Student: Our target is a helix-turn-helix domain-containing protein from Streptomyces: MPSLSRAAHAPYAPLAAHLATLRKSVRLSQRSLALAAAVSRGTIQNAESGTSAPSLAVLDAILDACRASDHARHDAHTLRDRGRTAARGRPVIAPATQFIYGRGALAAVLASVYEKAGAPSPTTFTRPAAGLTPIPRTTLYNIVNRRRLPATEEQLETFLAVCRVKPSDRAHIHQAWHGLRVFPHPKPPTHRASTQDRATARETVPADAAVRRHR

The starting design is a 64-residue minibinder: QLPLISPSALKDAREMLRELRASRSPEEVRQARTAYEIFRARARASGDTSPEVRRILAEFERLL

Where do they meet?

Tutor: The site includes the target's helical residues R31, S32, L35, A36, R41 and A61, and the loop stretches R27 to S29 and A38 to S40. All structures and binding outcomes here are predictions, with no measured affinities behind them. Each candidate carries one swap in the binder and is compared with the baseline, the best design so far.

Student: A13, in the binder's first helix, just grazes target L35. Can A13R out-bind the starting design?

Tutor: No, it is predicted to fall far short. No reliable complex emerges, perhaps because arginine is too long and charged to sit beside that leucine.

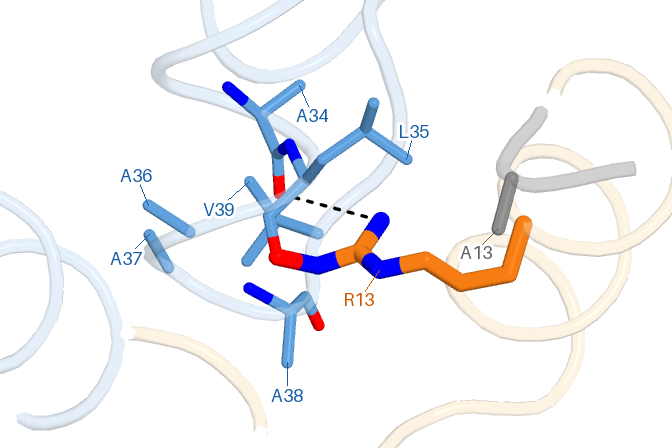
A13R near target A34 to V39, with the old side chain gray, the new one orange and target residues blue. The close-ups each come from a single predicted structure, whose polar contacts are dashed; the text counts only contacts that most of the models share.

Student: E19, on the same helix, forms a salt bridge with target R31. Does E19F compromise binding?

Tutor: Yes, predicted binding is plainly weaker, and the pose becomes uncertain. Phenylalanine cannot pair with a positive charge, which probably explains the loss.

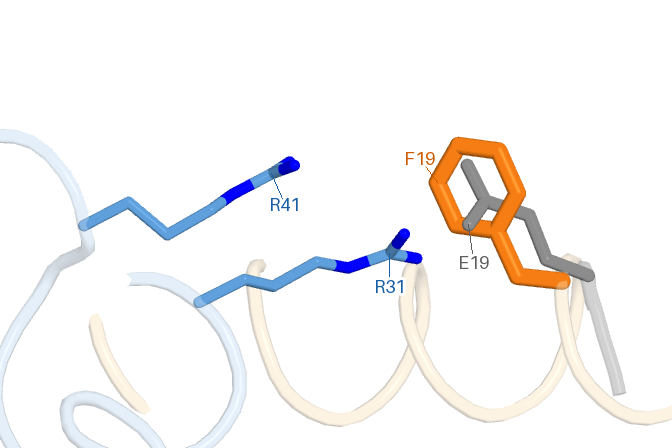
E19F laid onto the baseline's pose, with target R31 and R41.

Student: The binder's loop residue I5 brushes target A38. Is I5L predicted to strengthen or weaken binding?

Tutor: To weaken it greatly, with no dependable placement. So light a contact doesn't explain that; isoleucine's shape may matter to the loop itself.

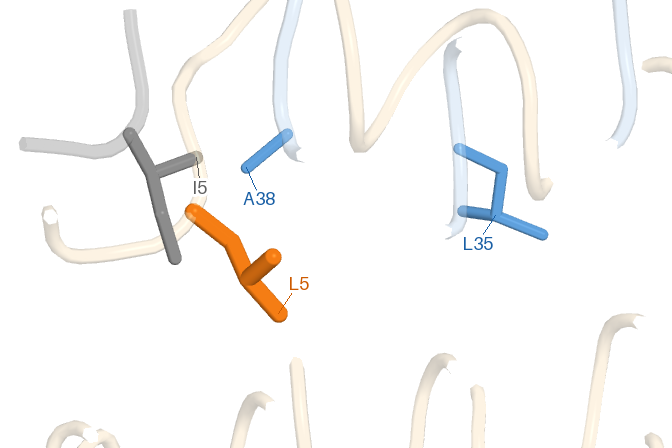
I5L with target L35 and A38.

Student: R42, in the second helix, hydrogen-bonds to the backbone of target A36 and A61 and lies against A37, A38 and A61. Does R42M compromise recognition?

Tutor: Yes, severely in the prediction, which finds no convincing pose. Methionine keeps a long, flexible chain but cannot donate those hydrogen bonds, so packing alone seems insufficient.

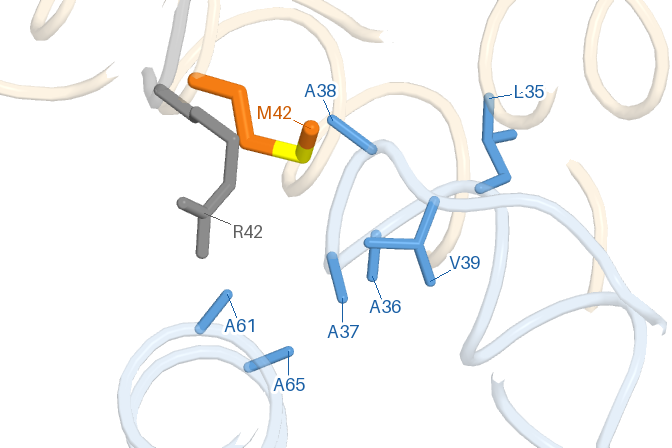
R42M laid onto the baseline's pose, with target L35 to V39, A61 and A65.

Student: The binder's R30 rests on target R27 and hydrogen-bonds to its backbone. Can R30A out-bind the baseline?

Tutor: No, it is computed to be far worse, and the docking is unresolved. Alanine lacks both the reach and the donor group, which apparently outweighs any relief from separating like charges.

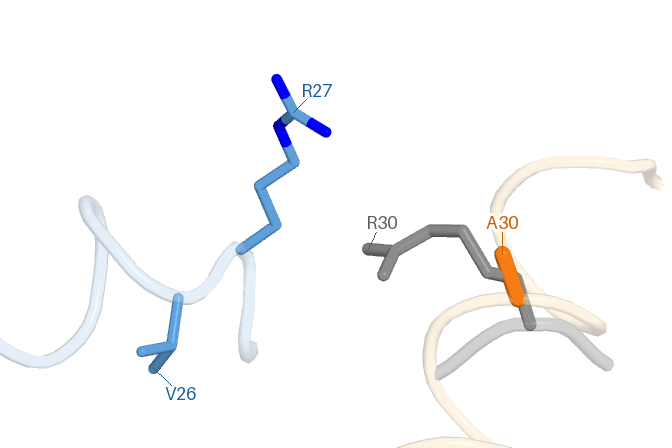
R30A with target V26 and R27.

Student: I38, also in the second helix, nestles against target A36 and A65. Does I38A compromise binding?

Tutor: Yes, predicted binding drops sharply and no trustworthy pose remains. Lost packing is a tempting explanation, but a single swap cannot establish that this position needs bulk.

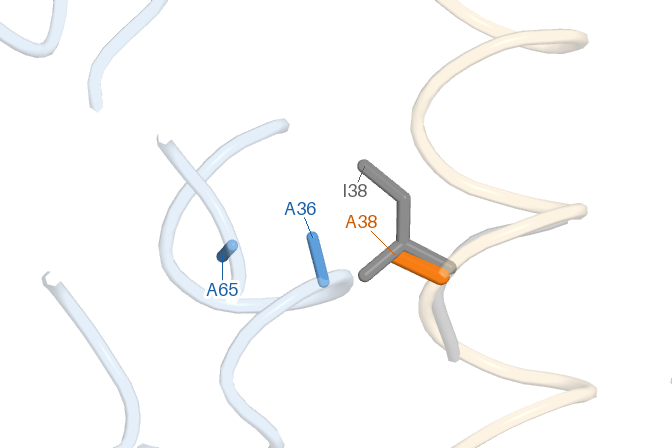
I38A with target A36 and A65.

Student: The binder's Q31 leans on target L28 and hydrogen-bonds to S29, including its backbone, and to S32. Which way is Q31H predicted to move binding?

Tutor: Far toward weaker, with the complex left in doubt. Histidine is polar too, but its rigid ring probably cannot match the geometry of glutamine's amide.

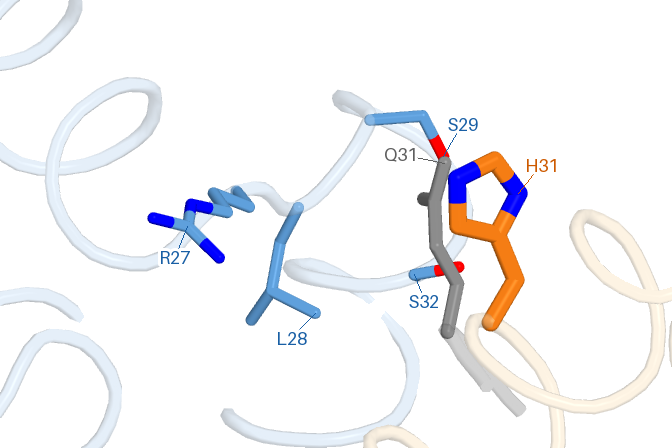
Q31H laid onto the baseline's pose, with target R27, L28, S29 and S32.

Student: One turn along, T34 sits against target L28. Does T34L compromise recognition?

Tutor: Yes, modelled recognition suffers badly, and the binder finds no clear position. Leucine against leucine sounds attractive, but the larger side chain may not fit.

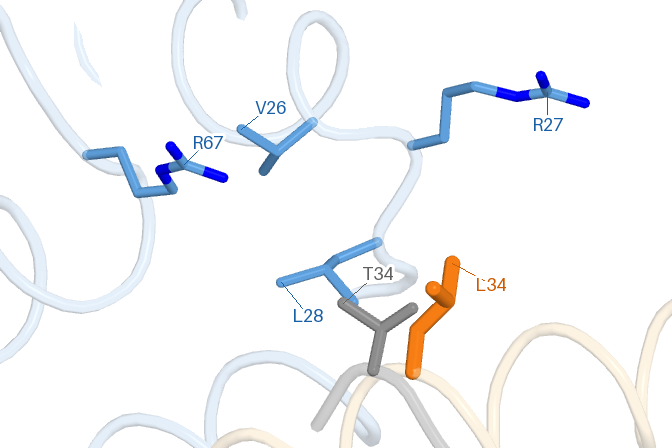
T34L with target V26, R27, L28 and R67.

Student: Back at the binder's I5, with its light touch on target A38, can I5M out-bind the baseline?

Tutor: No, the prediction puts it far behind, without a settled pose. The contacts again offer little explanation, though both replacements lack isoleucine's branch near the backbone.

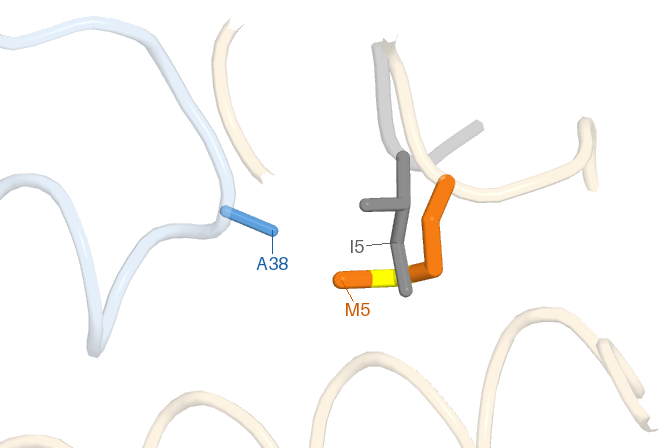
I5M laid onto the baseline's pose, with target A38.

Student: Does R42F compromise binding, replacing the arginine that bonds to the backbone of target A36 and A61?

Tutor: Yes, heavily, according to the prediction, and no credible complex forms. Like methionine, phenylalanine has no side-chain donor, which supports the idea that those bonds matter.

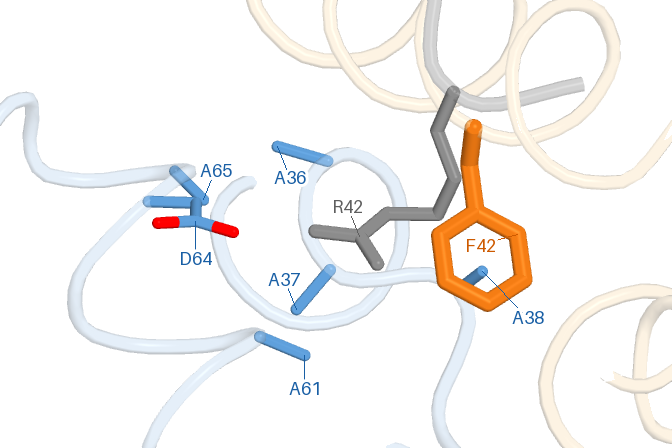
R42F laid onto the baseline's pose, with target A36 to A38, A61, D64 and A65.

Student: A35, midway along the second helix, is tucked against target S32, L35 and A36. Should A35I strengthen or weaken binding?

Tutor: It is predicted to weaken it greatly, leaving the pose undetermined. The helices approach closely here, so a branched side chain probably pushes them apart.

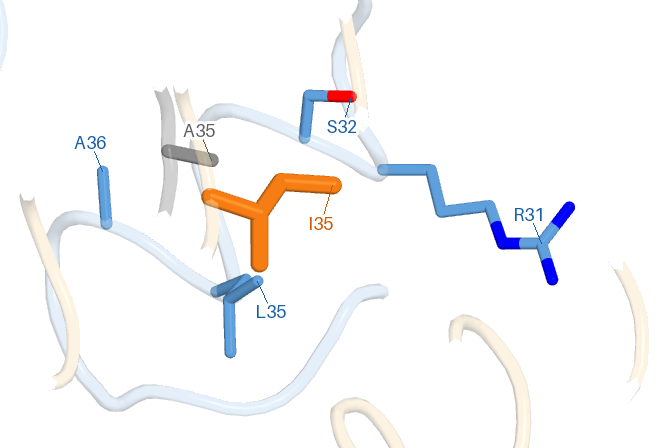
A35I laid onto the baseline's pose, with target R31, S32, L35 and A36.

Student: L4, in the binder's opening loop, has no steady target contact. Does L4P compromise recognition?

Tutor: No, predicted recognition improves, and this candidate becomes the baseline. P4 only skims target A38, but binder S6 gains a backbone-to-backbone hydrogen bond with A38, and binder S8 now meets target S40. Binder A35 loses contact with target A36. Proline restricts the backbone and may hold the loop in a useful shape.

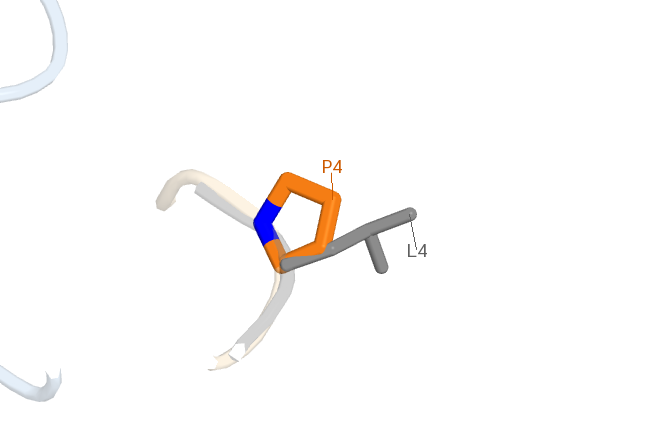
L4P, with no target residue close enough to be drawn.

Student: In that baseline, I38 still contacts target A36 and A65. Can I38G out-bind it?

Tutor: Yes, it is predicted to, and we keep it alongside L4P. G38 hardly reaches target A36, but binder F39 gains a backbone-to-backbone hydrogen bond with that residue. Binder Q31 also bonds to the backbone of target R27, and binder P3 meets target V58. Removing the side chain may allow a closer approach. The contacts don't explain why alanine fared so differently, and that swap was made without L4P.

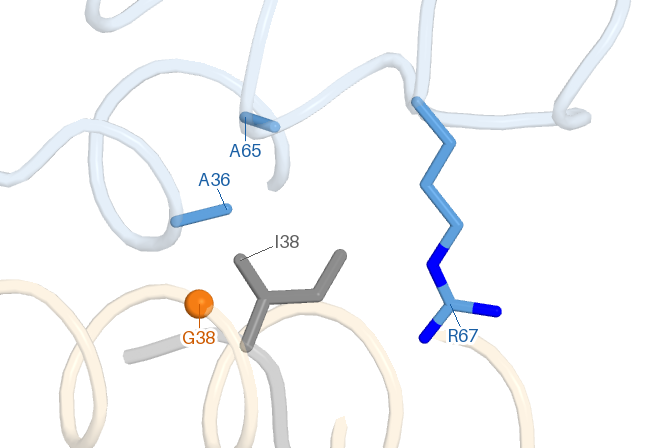
I38G with target A36, A65 and R67.

Student: The binder's A35 now touches target S32 and L35. Does A35D compromise binding?

Tutor: Yes, predicted binding is far poorer, with no reliable arrangement. Aspartate would bury a charge, and, as with isoleucine, there is probably too little room.

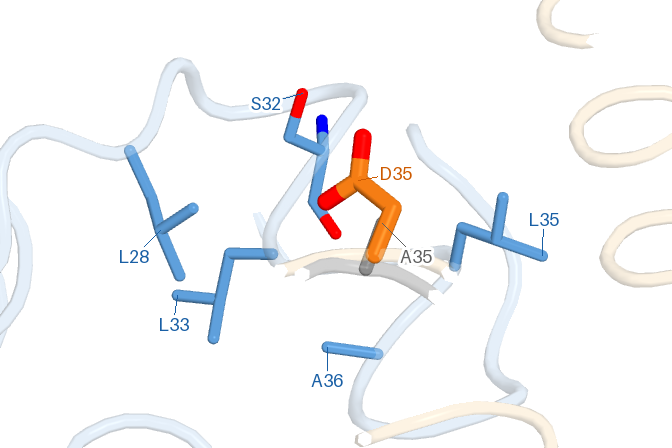
A35D laid onto the baseline's pose, with target L28, S32, L33, L35 and A36.

Student: D12, in the first helix, makes a salt bridge with target R41. Is D12T predicted to strengthen or weaken binding?

Tutor: To strengthen it, so it joins the baseline. T12 gives up the bridge and settles against target A34 and L35. Meanwhile, binder P3 loses target A57 and V58, and binder I5 loses target A38. Threonine's methyl group may suit this nonpolar patch better than a carboxylate does.

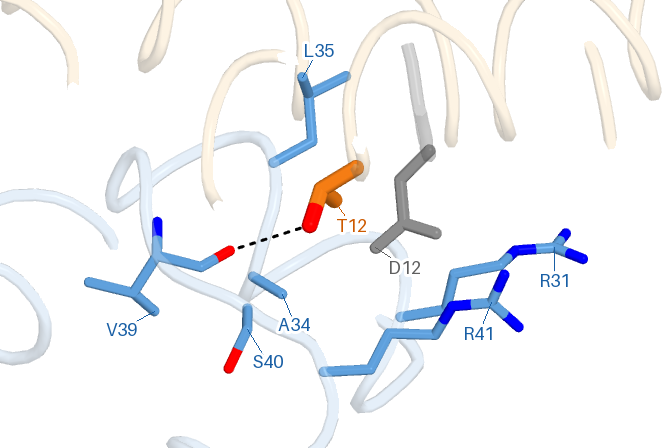
D12T with target R31, A34, L35 and V39 to R41.

Student: The binder's Q31 still hydrogen-bonds to target S29 and S32. Does Q31L compromise recognition?

Tutor: Yes, computed recognition falls steeply and the pose is unclear. Leucine cannot make those side-chain bonds. Together with histidine's result, that suggests a specific need for the amide.

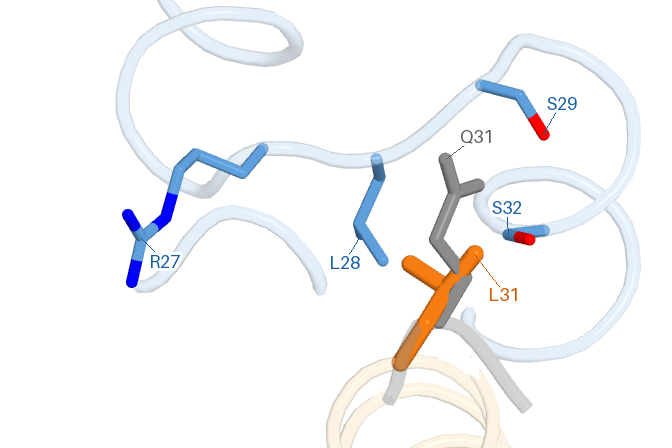
Q31L with target R27, L28, S29 and S32.

Student: F60, in the third helix, presses on target L35. Can F60Y out-bind the baseline?

Tutor: No, it falls plainly short in the prediction. Y60 still meets target L35, but binder T12 loses that contact, and binder R42 loses its packing and backbone hydrogen bond with target A37. The added hydroxyl may nudge the interface out of alignment.

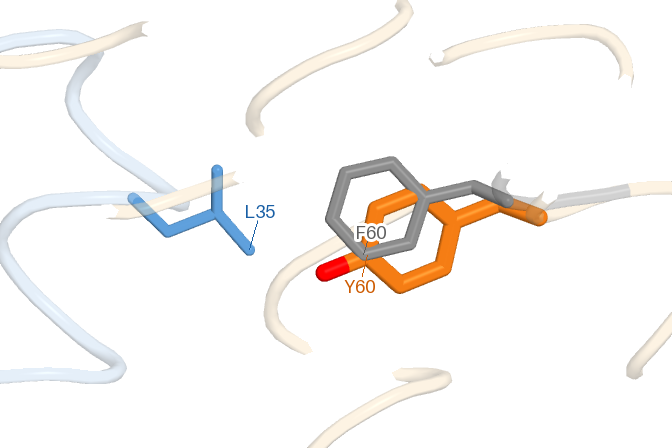
F60Y with target L35.

Student: M16, in the first helix, lies across target R31, S32 and L35. Does M16V compromise binding?

Tutor: No, it is a predicted improvement, and we keep it. V16 retains target R31 and L35 while releasing S32, and binder A35 regains target A36. The more compact side chain may let the helices seat more snugly.

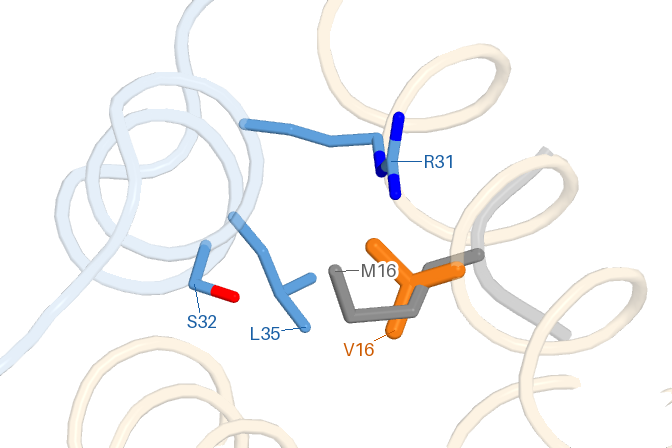
M16V with target R31, S32 and L35.

Student: Which design comes out best overall?

Tutor: The one combining L4P, I38G, D12T and M16V. It has a confidently modelled interface and far better predicted binding than the start: QLPPISPSALKTAREVLRELRASRSPEEVRQARTAYEGFRARARASGDTSPEVRRILAEFERLL

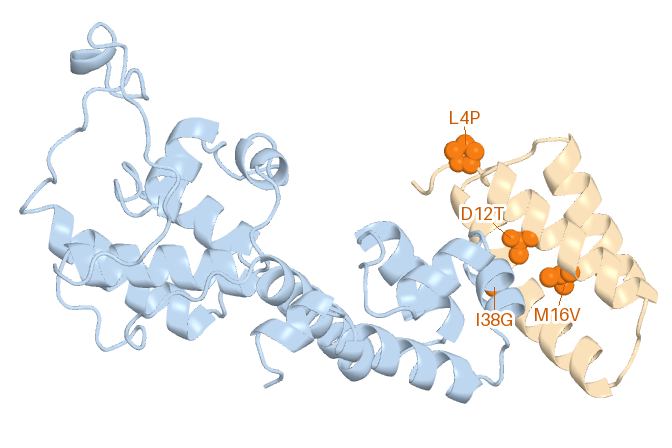
The final complex, with the target pale blue, the binder pale orange and the side chains that differ from the start as orange spheres.

Student: So what does this target want from a binder?

Tutor: The predictions favor a close, mostly nonpolar fit around target L35, supplied by binder T12, V16, A35, F39 and F60. They favor compact side chains at binder positions 12, 16 and 34, alanine at 35, and phenylalanine over tyrosine at 60.

Around that core, they favor precise hydrogen bonding: binder Q31 to target S29 and S32, binder R30 to the backbone of target R27, and binder R42 to the backbone of target A37, with a salt bridge to target D64. The final model also pairs binder E15, E27 and E37 with target R41, R27 and R67, respectively, though no swap tests those pairs.

The binder's backbone seems to matter too: proline at 4, isoleucine at 5 and, with that proline present, glycine at 38, where alanine fared poorly in the starting design. The predictions disfavor added bulk or charge at binder positions 13 and 35, and nonpolar replacements at 19, 30, 31 and 42.